A binder that settles on the face of a β-sheet has a mixed chemistry to satisfy. On this AMIN domain-containing protein from an unclassified Nitrospira, the strands display greasy isoleucine and valine side chains among threonines, glutamines and charged groups, with loops around the rim. Covering the greasy parts pays, but any polar group buried along the way gives up its water and needs a new partner.

The target sequence: MHIRITCRRLLLFGLTALLLCTLGMAPHPSSEVHLWELLSAPSSPDQPQITRQPWVIRAQKIRLHQTILDMLRDPKLPVPSGIILDLTSDTSHEMVIDSKTPGALSTTIIQGHAQKVADSDIILVIKDRSIAGTIRMDTRVFRIQSTGDNEHLLVEINPEKLPPD

The starting design, a helical minibinder of 75 residues: RRRRRFRRFLRYFKEFLKDGKPNENDIILMVQLAAVYFKSNPSPSAREVIRELLKKAKKMKNKKIKDFFKKIFFR

The two are predicted to dock like this:
Amino acid sequence: MHIRITCRRLLLFGLTALLLCTLGMAPHPSSEVHLWELLSAPSSPDQPQITRQPWVIRAQKIRLHQTILDMLRDPKLPVPSGIILDLTSDTSHEMVIDSKTPGALSTTIIQGHAQKVADSDIILVIKDRSIAGTIRMDTRVFRIQSTGDNEHLLVEINPEKLPPD
Amino acid sequence: RRRRRFRRFLRYFKEFLKDGKPNENDIILMVQLAAVYFKSNPSPSAREVIRELLKKAKKMKNKKIKDFFKKIFFR
């Protein structure tokens, strides 16, 4: 009765699955440029002790996209637009670069803010393959730091839990 | 406002320096980041962080790093 229609239904399911796969990709266009990826692997048992402090909301290893880092570092290359900073699995912001200036000892200083976040402040310092940085979005505060061996840690801080001076 | 932000920044650095194993590049990155903040927020607490960074930099025996610290934080 419907055996020949079943073959066509399988093709329609295959085509529908392809469409859903493309629709299931990140809601952003494929032209997005991400400065780093959040590493989805579980936390290593040898994480730095800083990740256990009471003022740490989250800490996650990140891998820098070195080609993008090279464009930010090199004074002869144009400053790329559309750079996305992924802060959590649910939270990303486009960085707007306000200045790129040389620092001492072959560092590059990037200062900027998040597009569509009026109370934001981004500072990245780049040297070779490594960065250090601070990102403030409204009341949220993130730090980026090298942990050695070309690894970096993205740490969200609860400023209310920092010890007093 | 910026005084509170700078204290939080300094506390974070002090904790990192206790447990981290920063190499020369990490020290340079941290000093440069601190210099951006310190430009707006000089304080005794900032000098403590700078002293700790200078101690690590001295172990590296790099004169350019020491001269950079002196320019930023003592003149």

All structures and effects on binding described here were computed, and none was measured. The binder laid its second helix across the target's strands, while its first helix reached toward the target's Trp55 and C-terminal tail. Each step made one or more swaps in the binder and was compared with the parent, the best design up to then.

Step 1 was Leu33Glu, in the second helix, where leucine had rested on target Ile123, Val125, Ala132 and Gly133. The modelled interface improved. Glutamate kept the Gly133 contact, hydrogen-bonded to Thr134 and formed a salt bridge with Arg143. These polar partners apparently repaid the lost hydrophobic packing, and the Glu33 design became the parent.

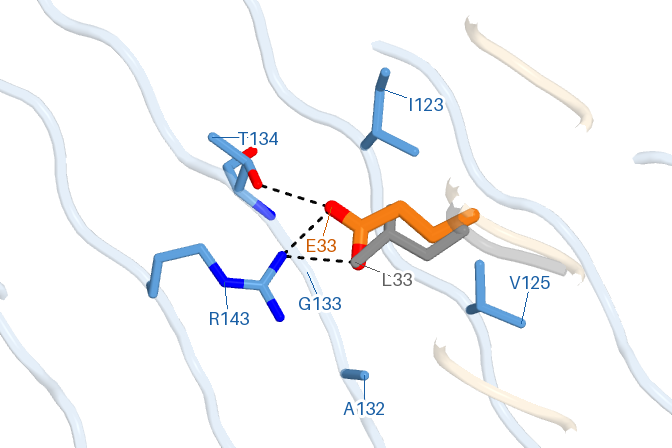
Leu33Glu, with the old side chain in gray, the new one in orange and target residues, including Gly133, Thr134 and Arg143, in blue. Each close-up shows one of several predicted models, with close polar atoms joined by dashes; the text counts only contacts that most of the models share.

Step 2 combined Glu15Ile, Asp19Thr, Leu29Met and Ile65Trp. Glu15 had touched target Trp55 and Pro163, Asp19 had hydrogen-bonded to Gln53, Leu29 had nestled among Val125, Ile126, Lys127 and Ser130 to Ala132, and Ile65 had met Leu105. The variant ranked far worse. It had no reliable docked position, so there were no new contacts to read and no way to single out a culprit.

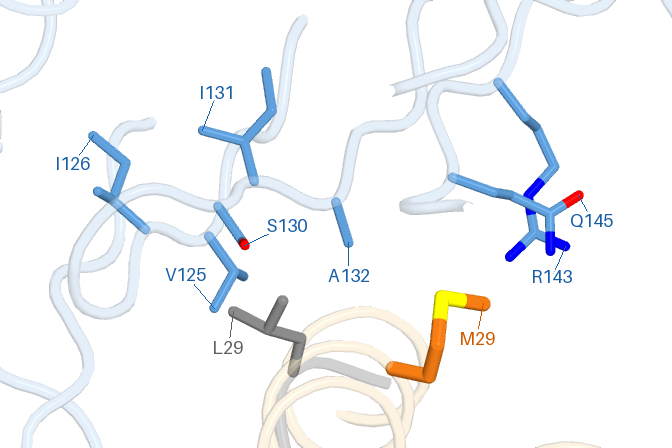
Leu29Met near target Val125, Ile126, Ser130, Ile131 and Ala132.

Step 3, Glu33Asp, shortened the side chain that bonded to target Thr134 and Arg143. Predicted affinity fell sharply, and the binder could no longer be placed with confidence. Aspartate has the same charge but one methylene fewer, so it probably could not reach both partners.

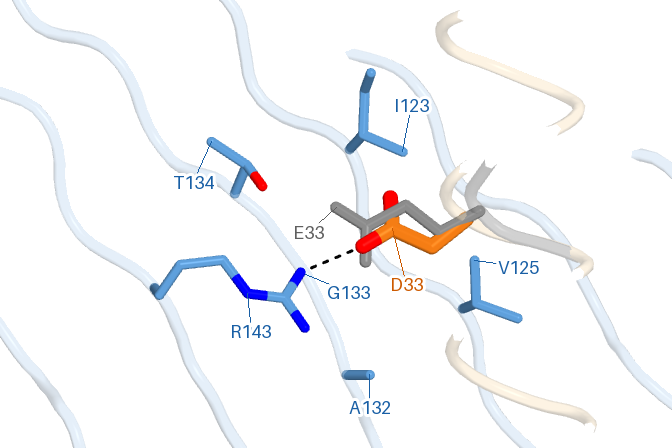
Glu33Asp beside target Gly133, Thr134 and Arg143.

Step 4, Glu33Val, exchanged that same glutamate and its polar bonds for a small hydrocarbon. Predicted binding was much weaker, again without a trustworthy pose. Lost charge cannot be the whole explanation, since the starting design had managed with leucine. Valine likely offered neither leucine's packing reach nor glutamate's bonds.

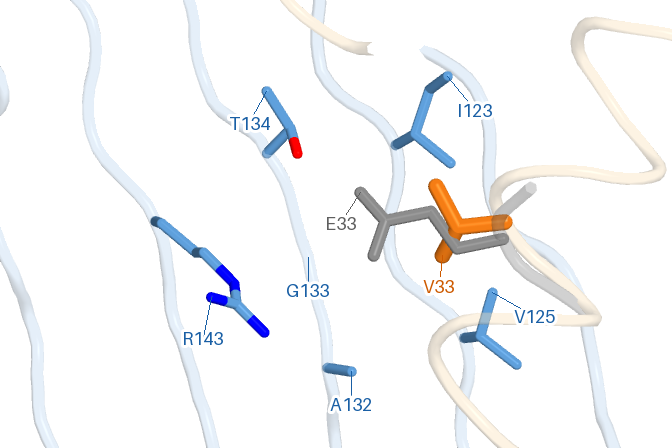
Glu33Val among target Ile123, Val125, Thr134 and Arg143.

Step 5 brought Phe9Lys, Phe13Gly, Phe16Trp and Asp26Tyr. Phe9 had leaned on target Arg143 and Phe16 on Gln145, Asp26 had hydrogen-bonded to Ser146, and Phe13 had no lasting partner on the target. The design ranked far worse, and its docking became uncertain. Lysine beside an arginine, glycine within a helix and added bulk are all plausible liabilities, but none was tested alone.

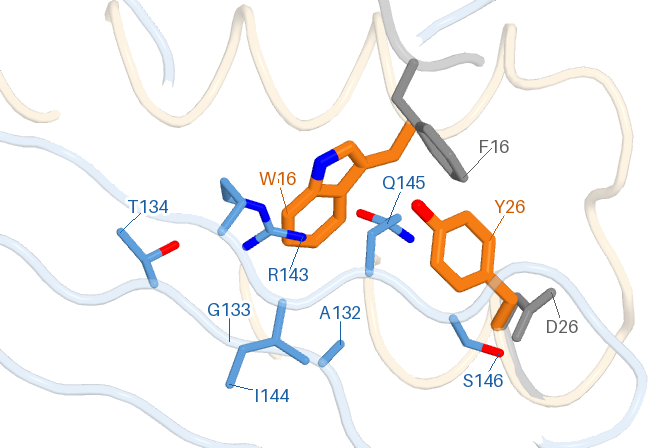
Phe16Trp and Asp26Tyr, with the variant laid onto the parent's pose, near target Arg143, Gln145 and Ser146.

Step 6 made the swaps Arg11Lys, Glu15Tyr, Leu29Ile and Gln32Thr. Arg11 had touched target Leu162 and Asp165, Glu15 had met Trp55 and Pro163, and Leu29 had occupied its patch beside Val125. Gln32 had covered Gly103, Ile109 and Val125 while hydrogen-bonding to Thr107 and the Ala104 backbone. The modelled interface deteriorated. Lys11 lost Asp165, Tyr15 traded Pro163 for Gln53, Ile29 lost Ile126, and Thr32 kept only Ile109 and Val125. The shorter reach at position 32 may have mattered, though the other swaps could share the blame.

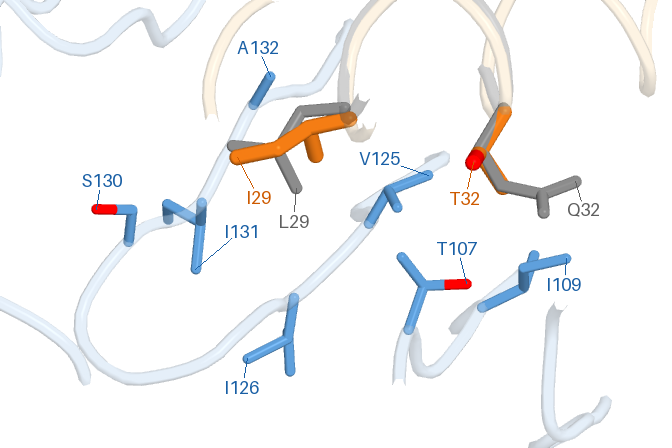
Leu29Ile and Gln32Thr against target Thr107, Ile109, Val125 and Ile126.

Step 7 was Asn25Tyr, near the start of the second helix, where asparagine had touched target Lys127. Predicted affinity fell. Tyrosine kept that contact and added Ser130, but binder Asp26 lost its bond to Ser146 and binder Leu29 slipped off Ile126. The larger ring seems to have nudged its neighbours out of place.

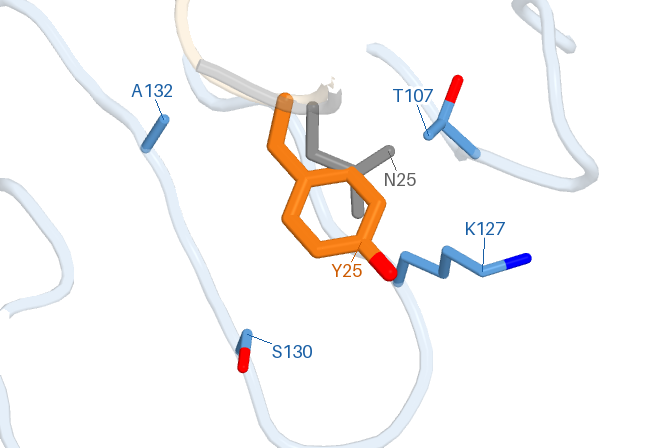
Asn25Tyr, with the old binder laid onto the new pose, near target Lys127 and Ser130.

Step 8, Arg8Gly, removed a first-helix side chain that had lain against target Pro159. The ranking hardly moved. Glycine only grazed Leu162, while binder Arg4 picked up contacts with target Arg136. The Pro159 contact appeared dispensable, but with no gain the parent stayed.

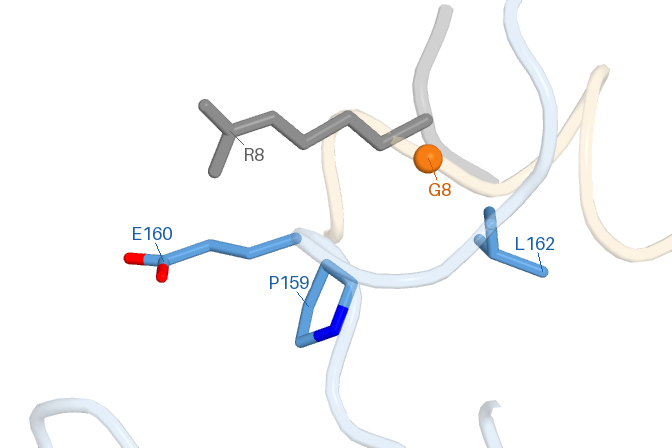
Arg8Gly near target Pro159, Glu160 and Leu162.

Step 9, Arg11Glu, reversed the charge of the residue touching Leu162 and Asp165 in the target's tail. Predicted binding was weaker. Glutamate touched Pro163 instead, and binder Arg5 lost its salt bridge with target Asp121. Repulsion from the acidic end of the tail is a reasonable explanation.

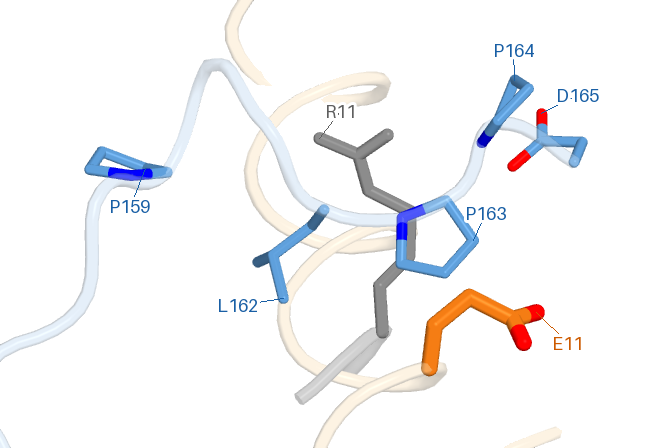
Arg11Glu alongside target Leu162, Pro163, Pro164 and Asp165.

Step 10 tried Ile28Met, where isoleucine had spanned target Leu105 and Lys127. This design ranked worse. Methionine held on to Leu105 alone, suggesting that the compact, branched isoleucine fitted the space better than a flexible chain.

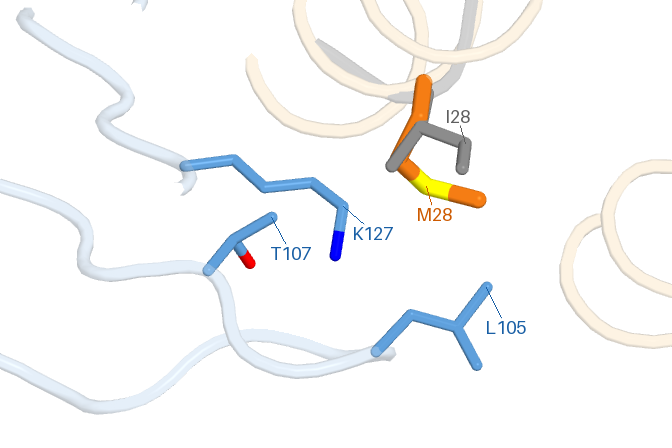
Ile28Met near target Leu105, Thr107 and Lys127.

Step 11, Gln32Asn, shortened the amide that bonded to target Ala104 and Thr107. Predicted affinity was essentially unchanged. Asparagine preserved both hydrogen bonds and the Val125 contact, although it let go of Gly103 and Ile109. The position evidently tolerated a shorter amide, and the parent kept its glutamine.

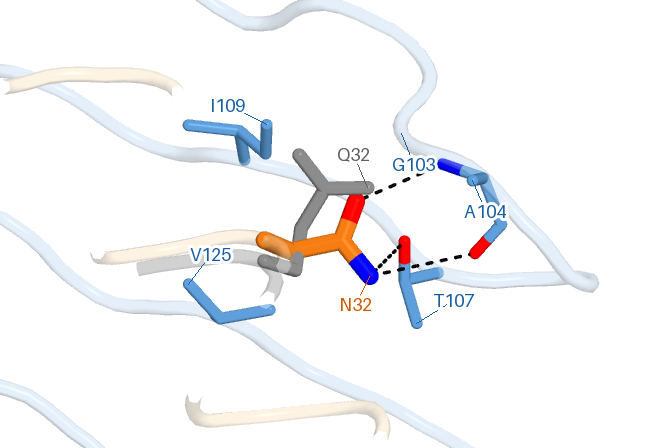
Gln32Asn beside target Ala104, Thr107 and Val125.

Step 12, Val36Ala, trimmed a second-helix residue that had rested on target Ile109. The modelled interface deteriorated. Alanine made no persistent contact, and binder Gln32 lost touch with Gly103. Valine's methyl groups had probably helped seat this end of the helix on the sheet.

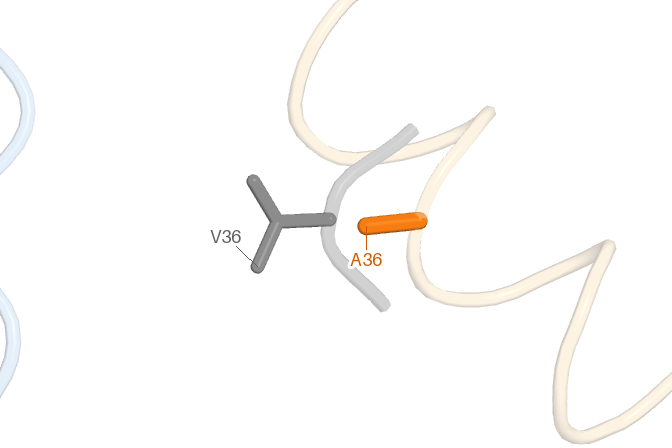
Val36Ala, with the old binder laid onto the new pose and no target residue close enough to be drawn.

Step 13 combined Asp19Asn, Gln32Met, Lys64Glu and Phe68Ser. Asp19 had bonded to target Gln53, and Gln32 to Ala104 and Thr107. In the fourth helix, Lys64 had no steady partner, while Phe68 covered target Ala104 and Leu105. Predicted binding was much stronger. Met32 lay across Gly103, Ala104, Thr107 and Val125, Asn19 merely brushed Gln49, Ile50 and Gln53, Ser68 touched Leu105, and Glu64 stayed clear of the target. Methionine may have covered its patch without the cost of burying an amide, but no swap was isolated, so the credit belongs to the group. All four were carried into the new parent.

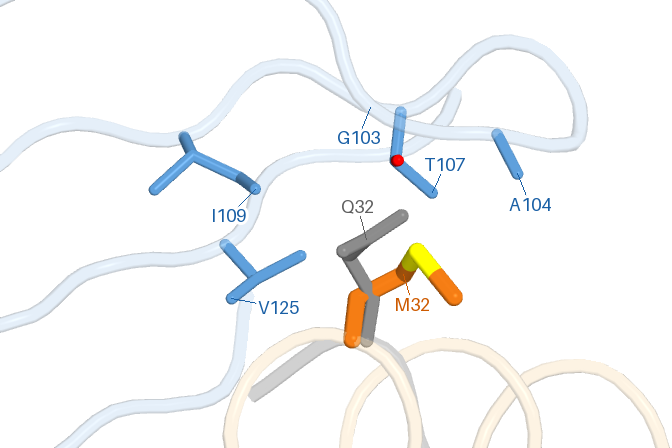
Gln32Met over target Gly103, Ala104, Thr107 and Val125.

Step 14, Ile28Asp, put an acid where isoleucine had met target Leu105 and Lys127. Predicted affinity fell steeply. Aspartate did form a salt bridge with Lys127 and still touched Leu105, but binder Ser68 and Phe69 both lost Leu105, and binder Glu33 lost a bond to the Thr134 backbone. The ion pair apparently could not pay for placing a charge in a hydrophobic cluster.

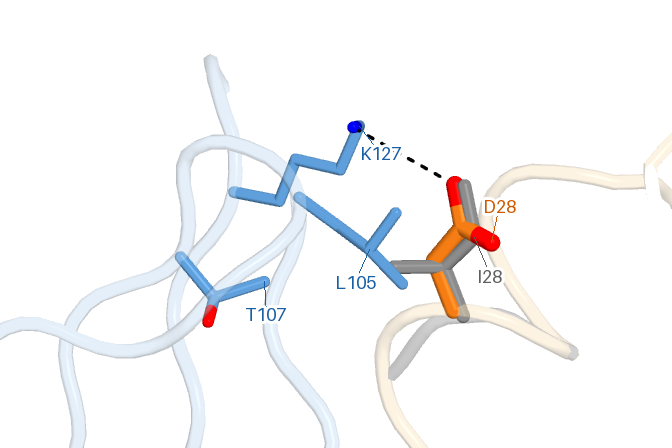
Ile28Asp near target Leu105, Thr107 and Lys127.

Step 15 introduced Tyr12Ile, Phe13Ala, Lys14Leu and Lys58Glu. Tyr12 had pressed on target Trp55 and Arg143 and hydrogen-bonded to Gln145, Lys14 had skimmed Asp165, and the other two had no regular target contacts. The variant ranked far worse. Ile12 touched Ile157 and Leu162 instead, binder Phe16 gained contacts with Trp55 and Arg143, and the other new residues held no steady contact. Losing tyrosine's ring and hydroxyl is the most visible suspect, though the accompanying swaps leave that unproven.

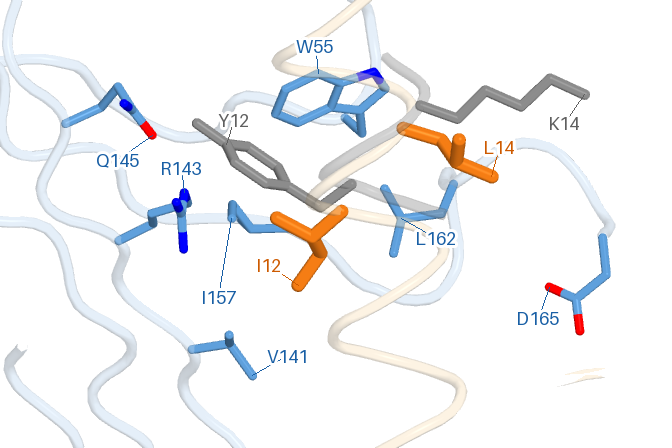
Tyr12Ile and Lys14Leu near target Trp55, Arg143, Gln145, Ile157 and Asp165.

Step 16 was Asn41Tyr, at a loop position with no stable target contact. Predicted binding stayed about the same. Tyrosine found no partner either, and a new salt bridge between binder Arg8 and target Glu160 brought no evident benefit. The swap was not kept.

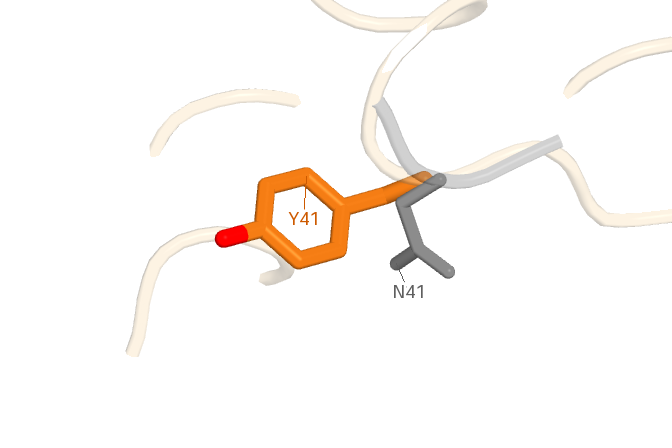
Asn41Tyr, with no target residue near enough to be drawn.

The best design overall came from step 13, carrying Leu33Glu together with Asp19Asn, Gln32Met, Lys64Glu and Phe68Ser. It ranked far better than the start, and its interface was predicted with confidence.

Its sequence: RRRRRFRRFLRYFKEFLKNGKPNENDIILMVMEAAVYFKSNPSPSAREVIRELLKKAKKMKNKEIKDSFKKIFFR

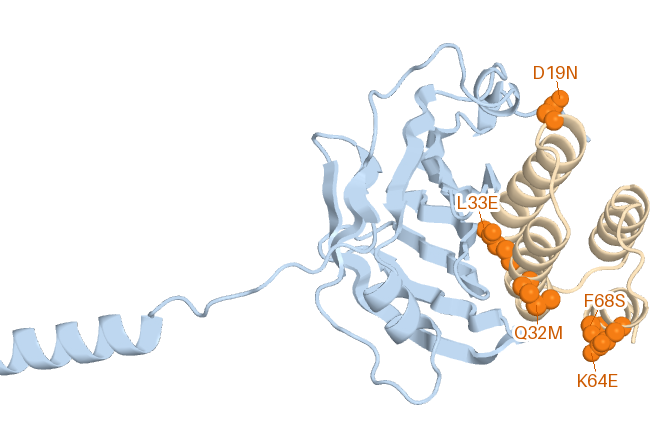
The whole final complex, with the target in pale blue, the binder in pale orange and side chains that differ from the start as orange spheres.

For this target, the predictions favor a second helix that pairs close hydrophobic packing with a precisely placed charge. Binder position 33 did best with glutamate, long enough to reach target Thr134 and Arg143. Around it, the favored design had isoleucine at 28 against Leu105 and Lys127, valine at 36 against Ile109, leucine at 29 beside Val125 and methionine at 32 over Ala104 and Thr107. On the first helix, it kept Tyr12 against target Trp55 and Gln145, and Arg11 near the tail. The evidence for positions 12 and 29, and for methionine at 32, came only from grouped swaps, while positions 8 and 41 tolerated the changes tried.

The predictions argue against short side chains at 33 or 36, a bulky ring at 25, methionine at 28, and an acid at 11 or 28. A new salt bridge was no guarantee of progress: it accompanied a gain at position 33 and a large loss at 28, where the surrounding packing came apart.